# Shaping a minibinder against arsenate reductase

A cysteine sits in a loop of this arsenate reductase from Alphaproteobacteria, with arginines and lysines nearby. That patch is the site for a 65-residue helical minibinder. All structures and binding effects described here come from computation, and none has been measured.

Target sequence: MITLYGIKTCETCRKATRALEEAGREVTVVDLRKDPPTTAFLEALIAAAPDKALNRSSATWRKLPDEEKARAETDLAGLLRDNPTLIKRPVIMDEDGGLYVGWNAETKFALGP

Starting binder: NQEVEDVIDDILDDLYNLADELGVKEPAKSDDELRRRGERAIERLGKGYDASDVYNYVREAFFNQ

Co-folded model of the target and the binder:
């Protein structure tokens, strides 16, 4: 069972889910807006992908006050918990609990579509 | 309205992520023009629109296709 963390409106997330299912993988989708991730999950994500977890290109990031942007350096897990759309999408957890960020060549190679 | 604005934000976030992966630094159209494109697509499609269709319209403008 692969777990894909995304949002309903994300085309990349839907494409990744279809590709994994077509490759024969069983995928469960978790909606980051409806089911915000736990602090523990976010800490694991940041540890696994310290440079990738935060989407600095997002509209949410661009709209943040400078005080909130500063939290990226002091409390990134809290910032992402409070603002789930800042999380780079998709985040994919494999059957062994390994975390992959983004639907890119590295993730595709690791997960085998 | 706010629901439409959120959908367009989500689509643009997705496209900026794709652009980064492809090495494209800037969209071909301004942020305002991309947002207007998304709004017009939603208007044309009407209630029950599919976000994938809106994505495709905005993507065309984003990459000048």

In the starting model, binder helix 1 supplies most of the contacts. Its D10 forms a salt bridge with target R33, while its D13 and D14 accept hydrogen bonds from the target backbone. Helix 3 lies against target E11 and R14. Each step makes swaps in the template, meaning the best design so far, and is compared with it.

## The flanking helices and binder D13

Step 1 pairs D31→E with A51→F, and the modelled interface improves. In helix 2, binder D31 hardly reaches target R62, whereas the longer glutamate forms a salt bridge with it. In helix 3, the small alanine grazes target T9 and R14, whereas phenylalanine packs against target K8 and T9. Binder E5 also gains a salt bridge to target K63. Either swap could be responsible, and both enter the template.

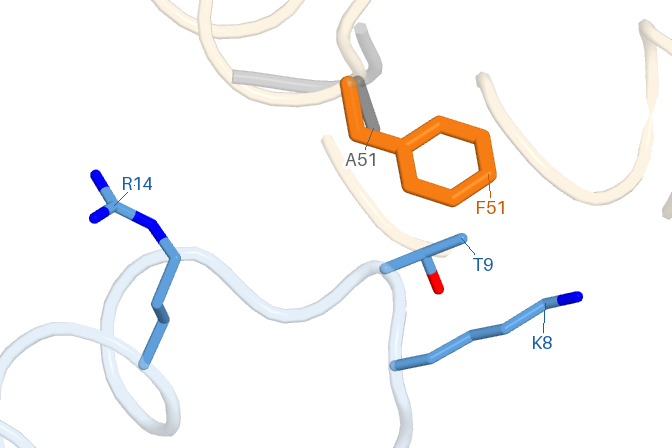
A51→F near target K8, T9 and R14, with the old side chain gray, the new one orange and target residues blue. Here and below, any dashes link polar atoms that lie close in one sampled model; the text goes by what most predictions agree on, which may be fewer bonds.

With D13→H and F51→L in step 2, the modelled interface deteriorates sharply. Binder D13 had rested on target S58 and hydrogen-bonded to the backbone of target A59. The variant has no reliable pose, so its contacts cannot be read and neither swap can be singled out. The template stays.

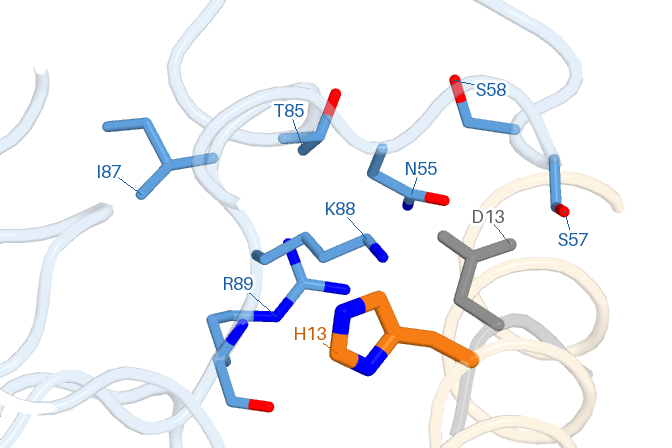
D13→H among target N55, S57, S58 and R89.

Step 3 tries F51→Q alone, and the modelled interface deteriorates greatly. Glutamine still touches target T9 but loses target K8, and the salt bridge from binder E5 disappears. A flat, nonpolar ring probably covers the carbon portions of these residues better than a flexible amide does. F51 remains.

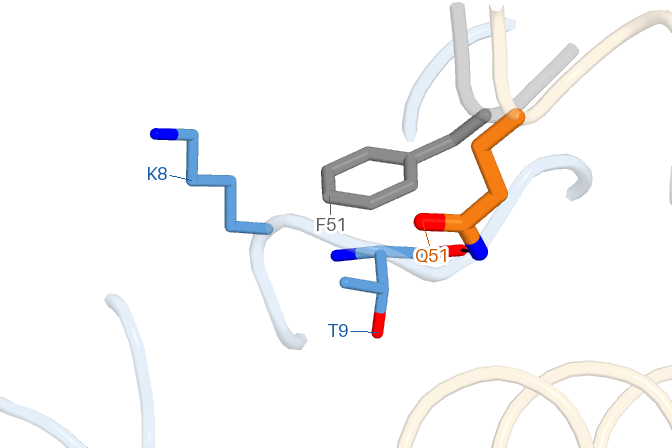
F51→Q beside target K8 and T9.

After Y55→D in step 4, the modelled interface deteriorates. Both side chains pack against target E11 from helix 3, but aspartate brings a negative charge to an acidic neighbour, a plausible penalty. Binder E5 and N17 also lose contacts, and the tyrosine is kept.

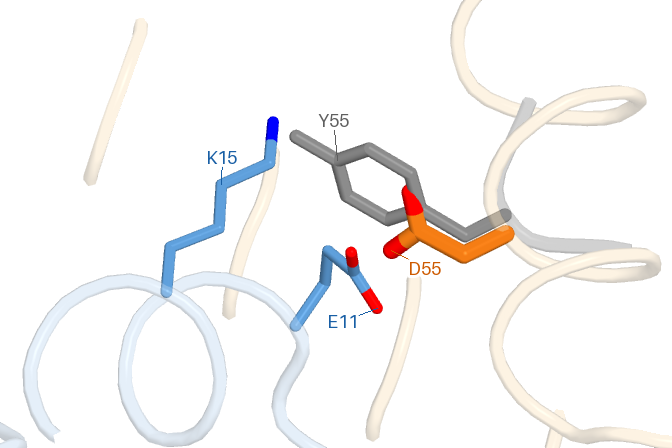
Y55→D near target E11 and K15.

## The loop around target K88 and R89

Step 5 makes N17→Q, and the modelled interface improves. The asparagine in helix 1 had hydrogen-bonded to target N55. Glutamine, one carbon longer, packs against target K88 and bonds to the backbone of target R89.

Its neighbours adjust too. Binder D13 gains a backbone hydrogen bond with target N55, and binder D14 trades its bonds to target E11 and T12 for packing on target C10 and a salt bridge with target R89. The extra reach seems to seat the helix better, even though the E5 salt bridge is lost. Q17 joins the template.

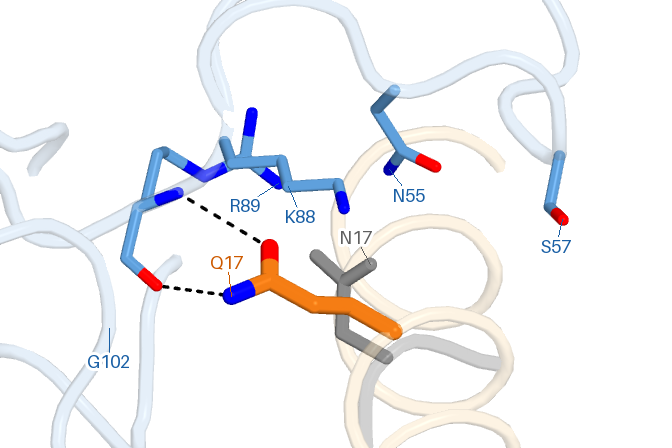
N17→Q among target N55, K88 and R89.

The modelled interface deteriorates with Q17→F in step 6. The ring packs against target K88 and G102 but cannot hydrogen-bond to the backbone of target R89. New contacts from binder V7, E21 and D50 do not compensate, which suggests that a well-placed polar group matters more here than added surface. Q17 stays.

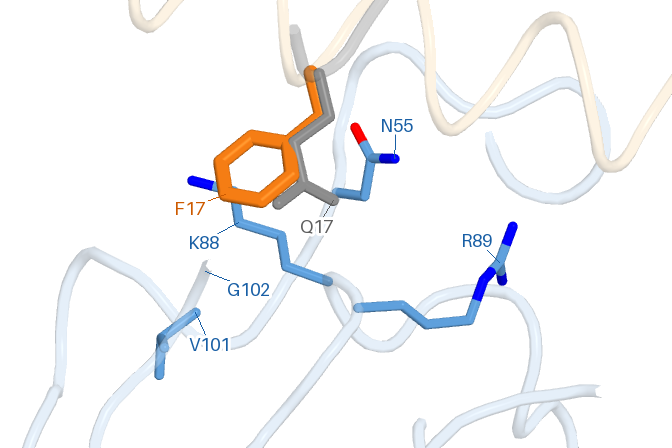
Q17→F near target K88, R89 and G102.

## The helix carrying target E11 and R14

In step 7, S52→R, the modelled interface deteriorates. The serine in helix 3 had hydrogen-bonded to target E11 and R14. Arginine packs against both without those bonds and puts its positive charge near target R14. Binder D14 also leaves target C10 and R89 for its earlier partners, so the bulky group may be nudging helix 1. Serine is retained.

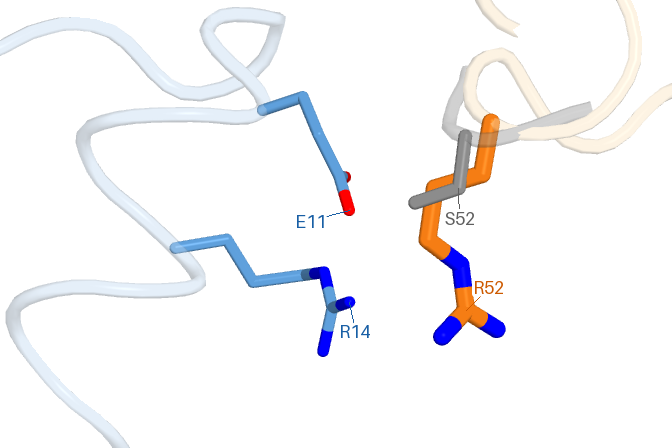
S52→R facing target E11 and R14.

## The face of binder helix 1

Step 8 combines D9→Q and D13→W, and the modelled interface deteriorates severely. Binder D9 had packed against target A59 and paired with target K63, while binder D13 had engaged target N55, S58 and A59. No trustworthy pose emerges, and this step alone cannot separate the swaps. Neither is kept.

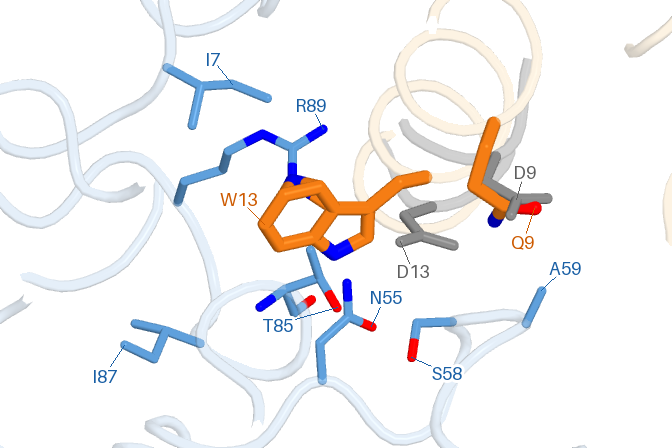
D13→W and D9→Q near target N55, S58, A59 and R89.

For D13→Y with Q17→M in step 9, the modelled interface again deteriorates sharply. Both original side chains had hydrogen-bonded to the target backbone, and the variant cannot be placed with confidence. A large ring may not fit where the aspartate sits, though methionine could share the blame. The template is unchanged.

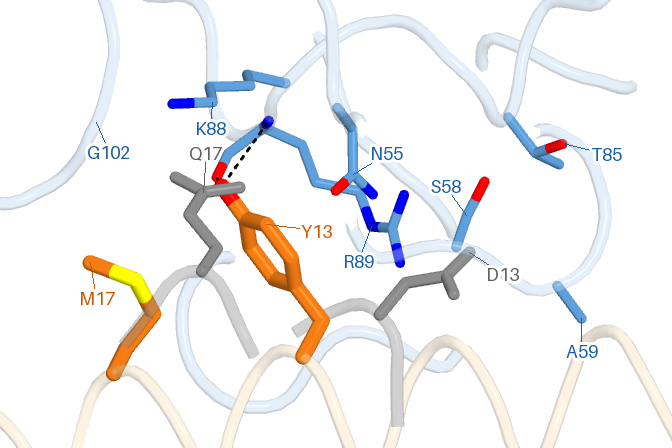
D13→Y and Q17→M near target S58, A59, K88 and R89.

V7→Y, in step 10, leaves the modelled interface about level. Valine only brushes target T9, and tyrosine packs against it. However, binder F51 loses its packing on target K8 and T9, and binder S52 its bond to target R14. The gain and losses may cancel, and V7 stays.

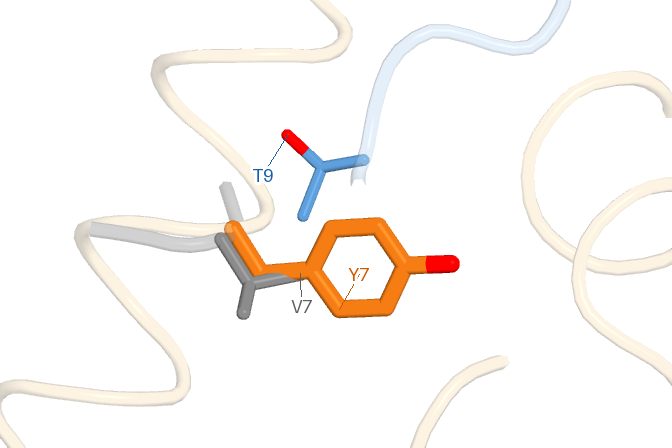
V7→Y beside target T9.

## Around target C10

Step 11 brings D14→R and F51→V, and the modelled interface deteriorates greatly. Binder residue 14 gives up target C10 and R89 to lie against target E11, and valine finds no lasting contact. The whole binder shifts: its D6 now meets target T9 and R33, while its D9 and D10 lose contacts. Either swap could contribute, and both are dropped.

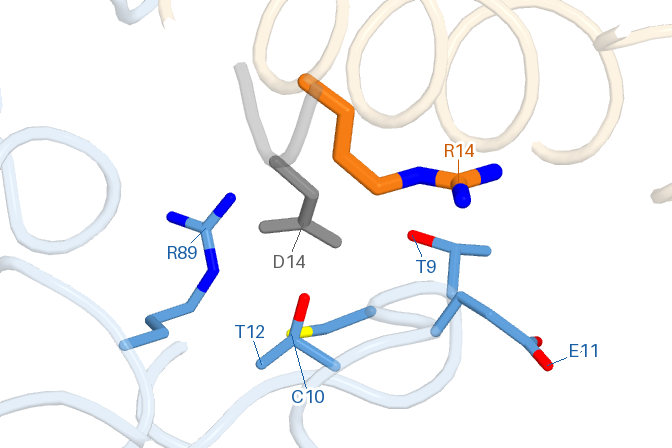
D14→R near target C10, E11, T12 and R89.

Under S52→W in step 12, the modelled interface deteriorates steeply. Tryptophan replaces the serine's hydrogen bonds with packing on target C10, E11 and R14. Meanwhile binder D10 and D13 lose backbone hydrogen bonds, and binder D14 comes off target C10. The rigid ring probably makes room for itself at the expense of helix 1, and it is not adopted.

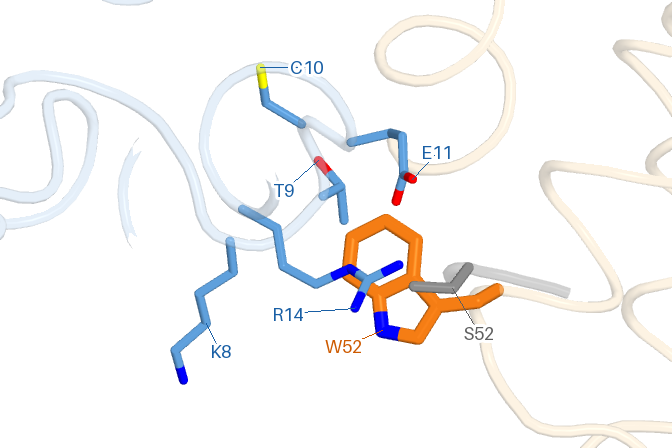
S52→W beside target C10, E11 and R14.

Step 13 tries S52→K, and the modelled interface is essentially unchanged. Lysine packs against target E11, lacks the serine's hydrogen bonds and sits near the like charge of target R14. Lost bonds and charge repulsion therefore seem insufficient to explain the arginine result. A slim, flexible chain may simply fit without disturbing helix 1. The template keeps S52.

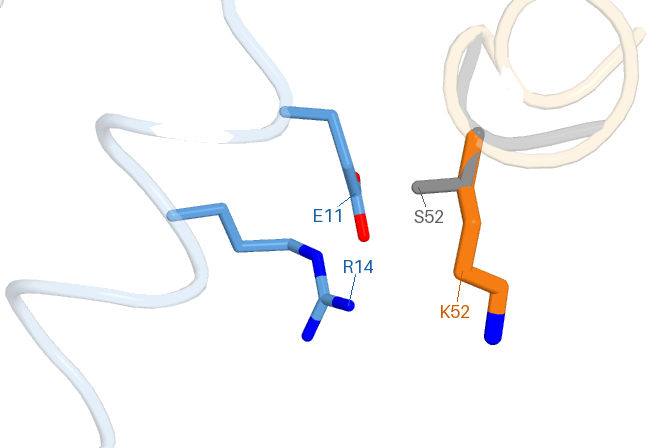
S52→K facing target E11 and R14.

When step 14 makes D14→R alone, the modelled interface deteriorates drastically. Arginine hydrogen-bonds to target T12, but the packing on target C10 and the salt bridge with target R89 are gone. The pose shifts, and binder D10 loses its packing on target I7 and its bond to target T9. This swap is thus enough for a large loss without F51→V, probably because it puts a long cation where the target accommodates a short anion. D14 remains.

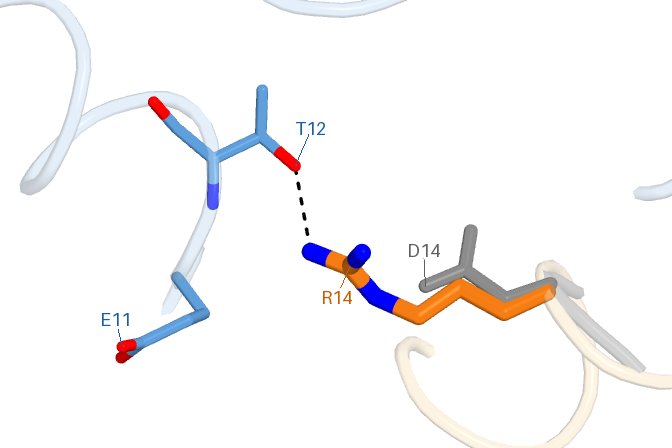
D14→R near target E11 and T12, with the old binder laid onto the new pose.

## The edges at target T60 and N104

Step 15 takes D9→Q by itself, and the modelled interface improves. The aspartate's packing on target A59 and salt bridge with target K63 give way to a hydrogen bond with target T60. Binder D13 now bonds to both the backbone and side chain of that threonine, binder V7 packs against target T9, and binder R35 is no longer close to the like charge of target R62.

A salt bridge can apparently be worth less than the neighbouring bonds its removal allows. The result also points to D13→W as the damaging swap in step 8. Q9 enters the template.

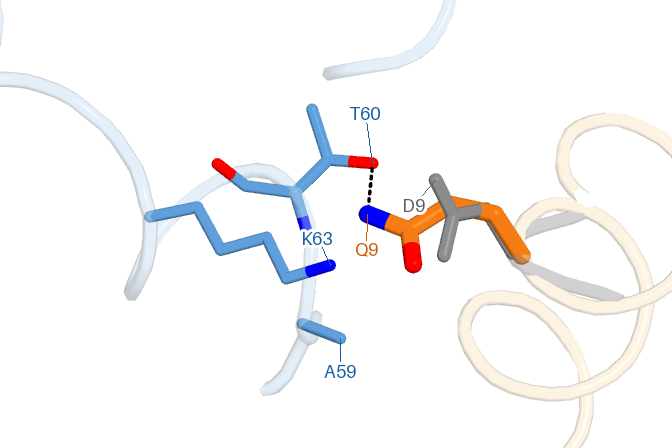
D9→Q near target A59, T60 and K63.

With E21→Q in step 16, the modelled interface holds roughly steady. The glutamate in helix 1 skims target G102 and N104, whereas glutamine packs against N104 and bonds to the backbone of target W103. The contacts do not explain the lack of gain, and E21 stays.

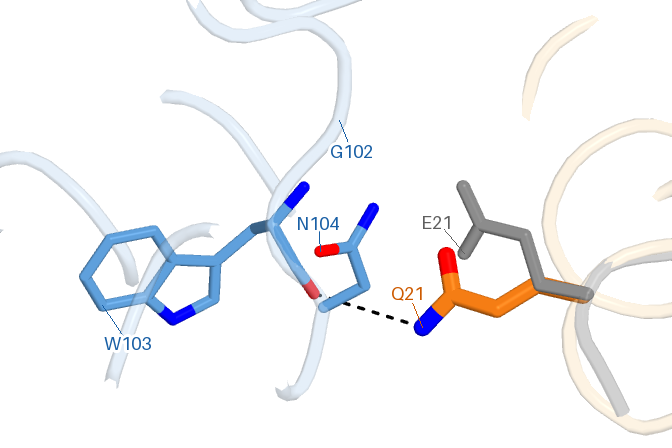
E21→Q near target G102, W103 and N104.

## What the target wants

The best design is the template from step 15, carrying D9→Q, N17→Q, D31→E and A51→F. Its modelled interface is confidently placed and greatly improved over the start.

Final binder: NQEVEDVIQDILDDLYQLADELGVKEPAKSEDELRRRGERAIERLGKGYDFSDVYNYVREAFFNQ

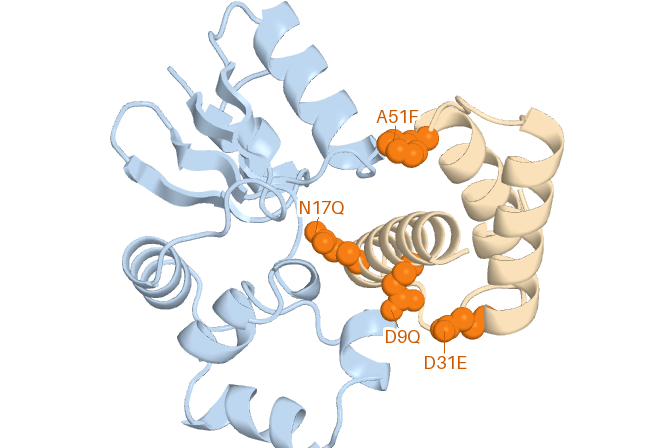
The final complex, with the target pale blue, the binder pale orange and side chains that differ from the start as orange spheres.

The predictions favor short acids at the centre of binder helix 1: D13 against the target stretch from N55 to T60, and D14 against target C10 and R89. Binder D10 engages target I7, T9, R33 and R89, and binder Y16 lies on target S57, S58 and R62, though neither was varied. Beside the acids, glutamine is preferred at binder positions 9 and 17, bonding to target T60 and the backbone of target R89.

On the flanks, the models favor phenylalanine at binder position 51 over target K8 and T9, a small or slender residue at 52, and tyrosine at 55 against target E11. Binder E31 reaches target R62, but its separate benefit is untested. The swaps tried at binder positions 7 and 21 make little difference.

The predictions argue against large rings at binder position 13, most clearly tryptophan. They also disfavor arginine at 14, phenylalanine at 17, glutamine at 51, arginine or tryptophan at 52, and aspartate at 55. Added bulk appears worthwhile only when it leaves the polar network of helix 1 in place.